The surface this nanobody covers on a Bacillota peptide deformylase spans a helix, neighbouring strands and loops, and mixes acidic side chains with hydrophobic ones. All structures and outcomes here come from evaluating computer models, not from measurement.

Target: MAIRKILHEGDPTLLKKSRRVKRFDDRLATLADDMIETMYDSDGVGLAAPQVGVLRRLFVMDVMDSEGEEEPVIFVNPEIIAEDGVQRGIEGCLSLPGLVGVVSRPLTVTIRAQDIDGEYFEETYTGLAARCVCHETDHLDGILYRRRSETVLCTREEYEEEVRRKAEIEAARQEEGDASDDDTVSELSADEECHDAMPEDEVDA

Starting nanobody: EVQLVESGGGLVQTGDSLRLSCAASGSTSTILAMAWFRQAPGKQRELVARVTFRDRTIYADFAKVRFTISRDTAKQTVYLQMSSLRPEDTAVYYCAVRRQRPWYWGQGTQVTVSS

Predicted structure:
Amino acid sequence: MAIRKILHEGDPTLLKKSRRVKRFDDRLATLADDMIETMYDSDGVGLAAPQVGVLRRLFVMDVMDSEGEEEPVIFVNPEIIAEDGVQRGIEGCLSLPGLVGVVSRPLTVTIRAQDIDGEYFEETYTGLAARCVCHETDHLDGILYRRRSETVLCTREEYEEEVRRKAEIEAARQEEGDASDDDTVSELSADEECHDAMPEDEVDA
Amino acid sequence: EVQLVESGGGLVQTGDSLRLSCAASGSTSTILAMAWFRQAPGKQRELVARVTFRDRTIYADFAKVRFTISRDTAKQTVYLQMSSLRPEDTAVYYCAVRRQRPWYWGQGTQVTVSS
């Protein structure tokens, strides 16, 4: 197993469509192992093959539960075959280091893929795992999450400061009571901010 | 396909130690987890210990103090070091690996602990 170099935004490889995997051989298996190691070394919860310079339809994912149990999964030739609901939340990406943005995704997705041996499987994911599936599948089509962000991307520090600032403003309004709601909230709420819950870095491929 | 061969079982006395080995062969480059399970007569198969891709270990409560799982990635081999063995540890011990979904199982090795 080896750590692979992660390509960053600006590299044209990240904008290209990946090709289907036809040969389920030792080279594919080595690539998947390297990608899992690279994902963990970078504290990512997902990684797509284009991010390590390989234009093959392969990604790896491990969205650990609240108990921290590791369950890496390999998706070869993945296809999202059903979607349900909507969630809005923060995303980051190993190819856009240090940045976050707010992205809407299906709440639940059903994915059909092949495992490392070429056997088909289907799995349904919800919440963070569904977000990661969408994020990594986008990489295989040359789509970076910046394209889908509802906010101008900002640093994690900028996001955390904005969340704290909004919480302080809301606390001040509660102390003044409901009748004193003359603040122009629209200036803060839309344009450039990541908002909602605390940042989740589990889709940071 | 992955093939698993357990060894190291046998008959021992209470208080003895035993080391189980499991060699994986075939398509072993994508082993994402390795584990030992056991099954006593008339009981359900239960996890003993698990080692993750990053070599983190997870133990059943009964195993936390007395058993140690480890692996040798160069040999594609997982071990279970069992110490302070008790008659209730008598079971068939199964090696298992996960390459995705499902677990692949070895044939099992018998461990019998006499009083």

Numbering is sequential along each chain, not an antibody scheme. Mutated residues are the nanobody's, and the partners they touch are the target's. Each step modifies the reference, the best design so far.

Problem 1. Thr30 in CDR1 rests on the target's Ala29, Ile74 and Ile116, and Arg99 in CDR3 pairs with Asp117. How does the T30W, R99D variant compare with the reference?

Solution. Its predicted affinity falls far short, and no reliable pose emerges. Tryptophan may be too bulky, and aspartate would repel Asp117.

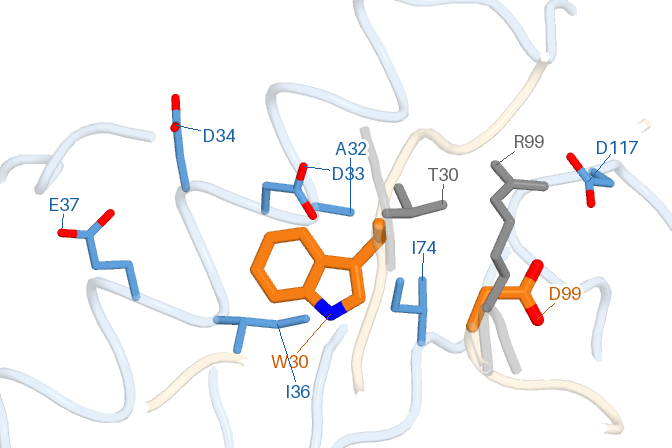
T30W and R99D overlaid on the reference pose near Asp33, Ile74 and Asp117, with old side chains gray, new ones orange and target residues blue. In every panel, a dashed line is a polar contact in that particular model; the description keeps to bonds found in a majority of the models.

Problem 2. Ser29 in CDR1 grazes Ala29 and Asp33, while Phe53 in CDR2 lies against Met1, Ile36, Glu37 and Tyr40. How is binding affected by S29G and F53H?

Solution. Very negatively, in a prediction that leaves the pose uncertain. Histidine may cover this largely hydrophobic patch poorly, and glycine may loosen CDR1.

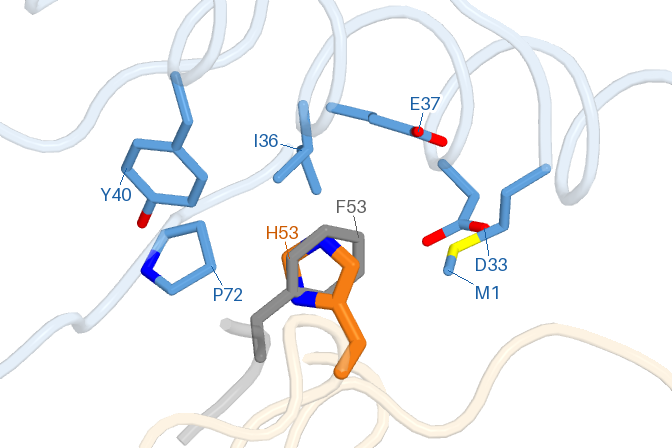
F53H near Met1, Ile36, Glu37 and Tyr40.

Problem 3. Thr52 in CDR2 hydrogen-bonds to Glu70, and Arg99 pairs with Asp117. Would T52I and R99S hurt binding?

Solution. Yes, they are predicted to hurt badly, and no convincing complex forms. Losing both a hydroxyl and a charge probably leaves two acids without their partners.

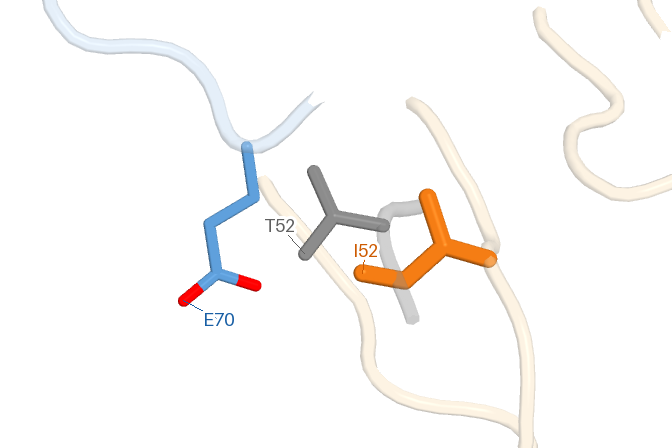
T52I beside Glu70.

Problem 4. Phe53 covers the patch around Ile36, while Arg54 lies on Tyr40 and pairs with Glu70. Is the F53L, R54S variant worse than the reference?

Solution. Yes, it is predicted to be worse. The nanobody shifts, bringing Leu53 onto Ala29 and Asp33, and Ser54 into hydrogen bonds with Asp33. The smaller side chains apparently cannot hold the original position.

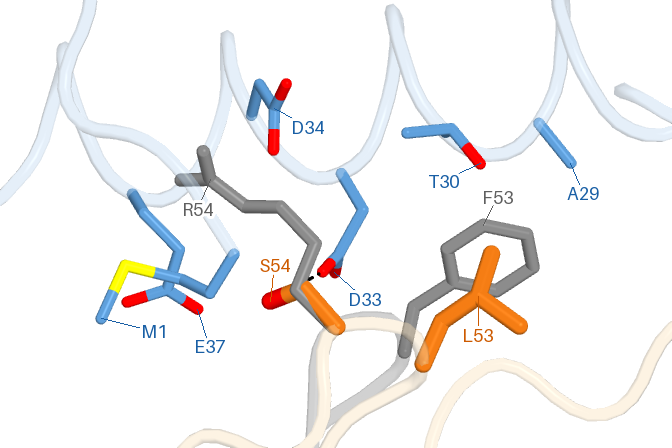
F53L and R54S near Ala29 and Asp33, with the old binder overlaid on the new pose.

Problem 5. Leu32 in CDR1 touches Pro72 and Ile74, and Arg54 pairs with Glu70. Do L32W and R54E favour or disfavour binding?

Solution. They strongly disfavour predicted binding, leaving no dependable pose. Glutamate would face another acid, and tryptophan may crowd the strand.

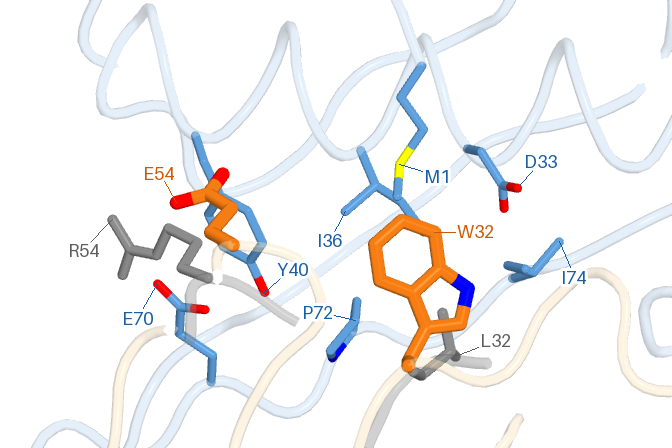
L32W and R54E near Tyr40, Glu70, Pro72 and Ile74.

Problem 6. Arg54 pairs with Glu70, while Arg101 in CDR3 lies on Phe121 and pairs with Glu123. Should we expect R54F and R101S to leave binding intact or change it?

Solution. Expect a large change for the worse, with the pose unresolved. Giving up both salt bridges is a plausible cause.

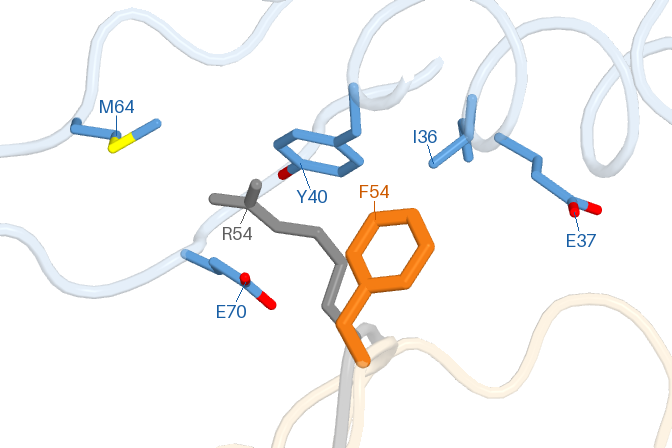
R54F near Tyr40, Met64 and Glu70.

Problem 7. Thr30 and Leu32 both touch Ile74, whereas Thr28 and Asp55 make no lasting contact. How does the T28I, T30S, L32F, D55G variant compare?

Solution. It falls short of the reference in predicted affinity. Ser30 bonds to Asp33 and Phe32 additionally reaches Ile36, but Thr52 and Arg54 lose their bonds to Glu70. The gains in CDR1 seem to cost CDR2 its grip.

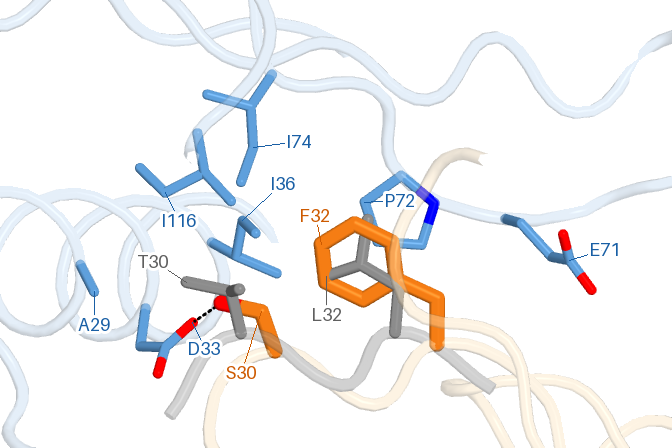
T30S and L32F near Asp33, Ile36, Pro72 and Ile74.

Problem 8. Leu32 sits on Pro72 and Ile74, and Phe53 on the patch around Ile36. How is binding affected by L32K and F53D?

Solution. Predicted binding suffers greatly, and no trustworthy pose appears. Burying charges against hydrophobic surface is probably costly. The starting design remains the reference.

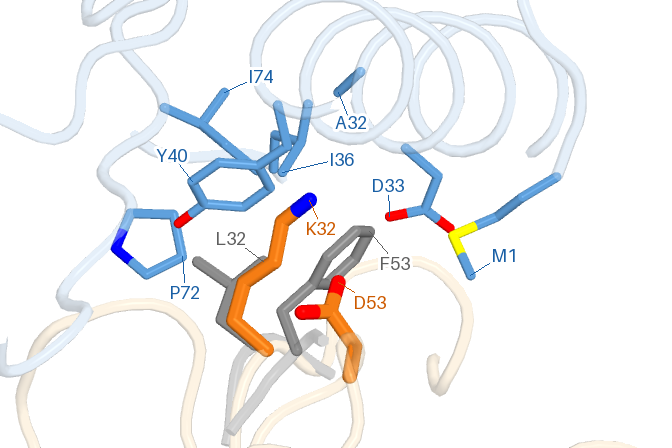
F53D and L32K overlaid on the reference pose near Ile36, Tyr40, Pro72 and Ile74.

Problem 9. Ser29 brushes the target's helix, Thr30 and Leu32 touch Ile74, and Phe53 covers Ile36 and Tyr40. Would S29L, T30N, L32T and F53W hurt binding?

Solution. No, they should help, according to the model, and all four carry forward. Leu29 settles against Ala29 and Asp33. Asn30 keeps threonine's packing and adds hydrogen bonds to Asp33 and the Ala29 backbone, while Thr32 bonds to Glu71. Trp53 covers more surface and bonds to Glu37. Combining packing with hydrogen bonding likely suits this mixed surface, though no single mutation can be credited.

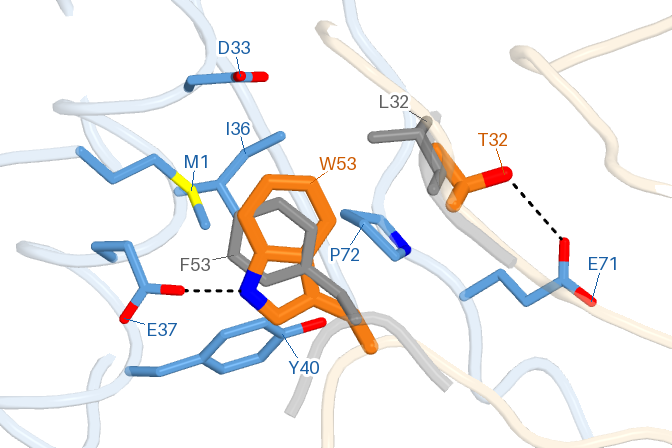
F53W and L32T near Ile36, Glu37, Tyr40, Glu71 and Pro72.

Problem 10. Arg54 now rests on Tyr40, and Arg99 still pairs with Asp117. Is the R54I, R99S variant worse than the reference?

Solution. Yes, it is computed to be far worse, without a settled pose. As in step 3, losing the Asp117 salt bridge is a suspect, though a second mutation again clouds the blame.

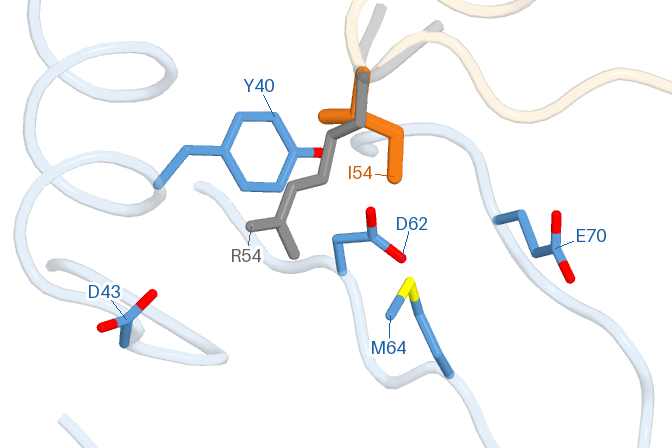
R54I overlaid on the reference pose near Tyr40, Met64 and Glu70.

Problem 11. Ala33 in CDR1 touches Glu71, and Pro102 in CDR3 has no regular partner. Do A33S and P102Y favour or disfavour binding?

Solution. They favour predicted binding, and both join the reference. Neither new residue holds a contact, so the contacts offer no direct explanation. The loops may settle differently, since Leu29 reaches Asp26, and Arg50 and Thr52 regain hydrogen bonds to Glu70.

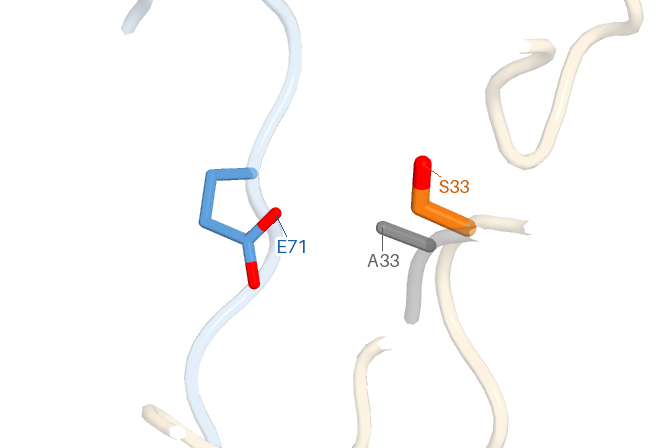
A33S near Glu71.

Problem 12. Trp53 spans Met1, Asp33, Ile36 and Tyr40 and bonds to Glu37, while Arg99 pairs with Asp117. Should we expect W53Y and R99P to preserve binding or change it?

Solution. Expect a change, much for the worse. Tyr53 touches Ile36, Tyr40 and Pro72 but misses Met1 and Glu37, and Pro99 finds no stable partner. Asn30 also loses a bond to Asp33, suggesting the disruption spreads.

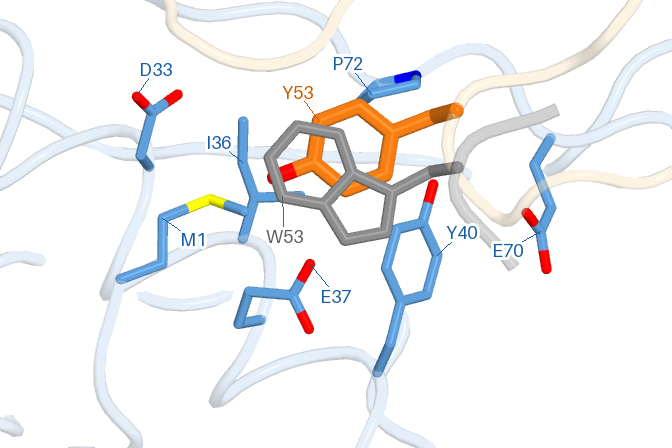
W53Y near Met1, Ile36, Glu37 and Tyr40.

Problem 13. Thr28 has no lasting contact, while Arg54 lies on Tyr40 and holds Glu70 through a salt bridge and a backbone hydrogen bond. How does the T28I, R54Q variant compare?

Solution. It is predicted to outperform the reference, and replaces it. Gln54 keeps the packing and backbone bond, trading the salt bridge for a hydrogen bond, so a positive charge seems unnecessary here. Ile28 makes no steady contact either, and the contacts alone do not explain the gain.

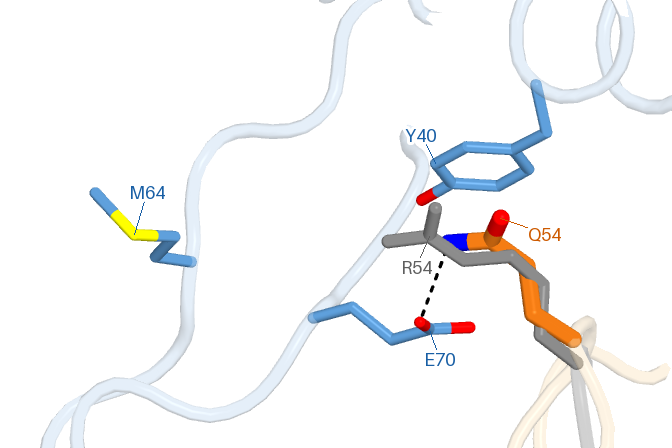
R54Q near Tyr40, Met64 and Glu70.

Problem 14. Thr32 touches Pro72, Thr52 bonds to Glu70, Trp53 covers the helix, and Arg101 lies on Val73 and Phe121 while pairing with Glu123. How is binding affected by T32Y, T52S, W53L and R101K?

Solution. Very negatively, the model predicts. The pose shifts and Tyr32 reaches the helix, but Leu53 keeps only Met1 and Tyr40, Ser52 scarcely meets Glu70, and Lys101 retains just the salt bridge. These losses probably outweigh the tyrosine's gains.

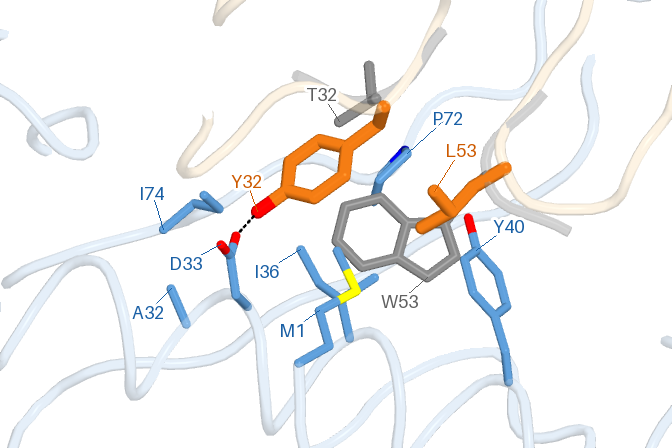
W53L and T32Y near Met1, Asp33, Ile36 and Tyr40.

Problem 15. Asn30 bridges the target's helix and Ile74, Thr32 touches Pro72, Trp53 covers the helix, and Gln54 bonds to Glu70. Would N30S, T32F, W53R and Q54R hurt binding?

Solution. Yes, they are predicted to hurt severely. Arg53 pairs with Asp33 and Glu37, and Phe32 adds Ile36 and Ile74. However, Ser30 loses asparagine's packing, and Thr52 and Arg54 miss their bonds to Glu70. Extra salt bridges apparently cannot replace a close fit.

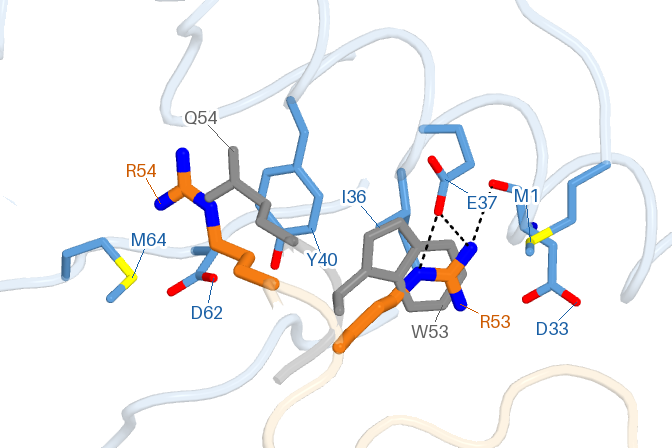
W53R and Q54R near Asp33, Glu37, Tyr40 and Met64.

The best design comes from step 13, with a confidently modelled interface and far better predicted binding than the start. It carries T28I, S29L, T30N, L32T, A33S, F53W, R54Q and P102Y.

Final nanobody: EVQLVESGGGLVQTGDSLRLSCAASGSILNITSMAWFRQAPGKQRELVARVTWQDRTIYADFAKVRFTISRDTAKQTVYLQMSSLRPEDTAVYYCAVRRQRYWYWGQGTQVTVSS

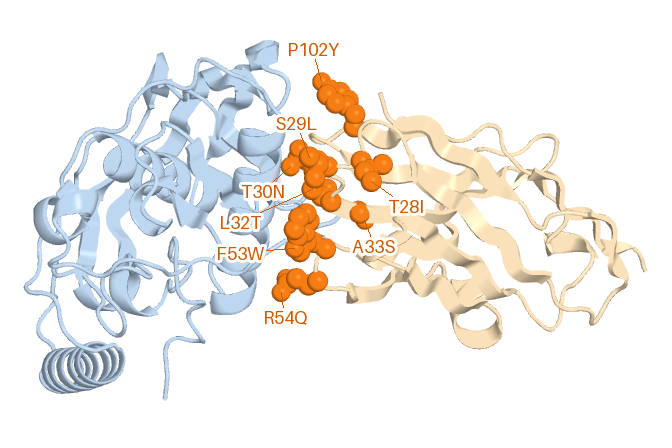
The final complex, with the target pale blue, the nanobody pale orange and mutated side chains as orange spheres.

The predictions favour a large aromatic at nanobody position 53, ideally tryptophan, covering the target's Met1, Ile36 and Tyr40 while bonding to Glu37. In CDR1 they favour leucine at 29 against the helix, asparagine at 30 bonding to Asp33, and a compact threonine at 32 on Pro72. Thr52 and Gln54 supply hydrogen bonds to Glu70, while arginines at 50, 56, 98, 99 and 101 meet Asp65, Glu69, Glu71, Asp117 and Glu123, respectively.

Because every step combines mutations, these preferences are inferences. They argue against replacing Arg99 or Arg101, aromatics or lysine at 32, small or charged residues at 53, and acidic or hydrophobic ones at 54.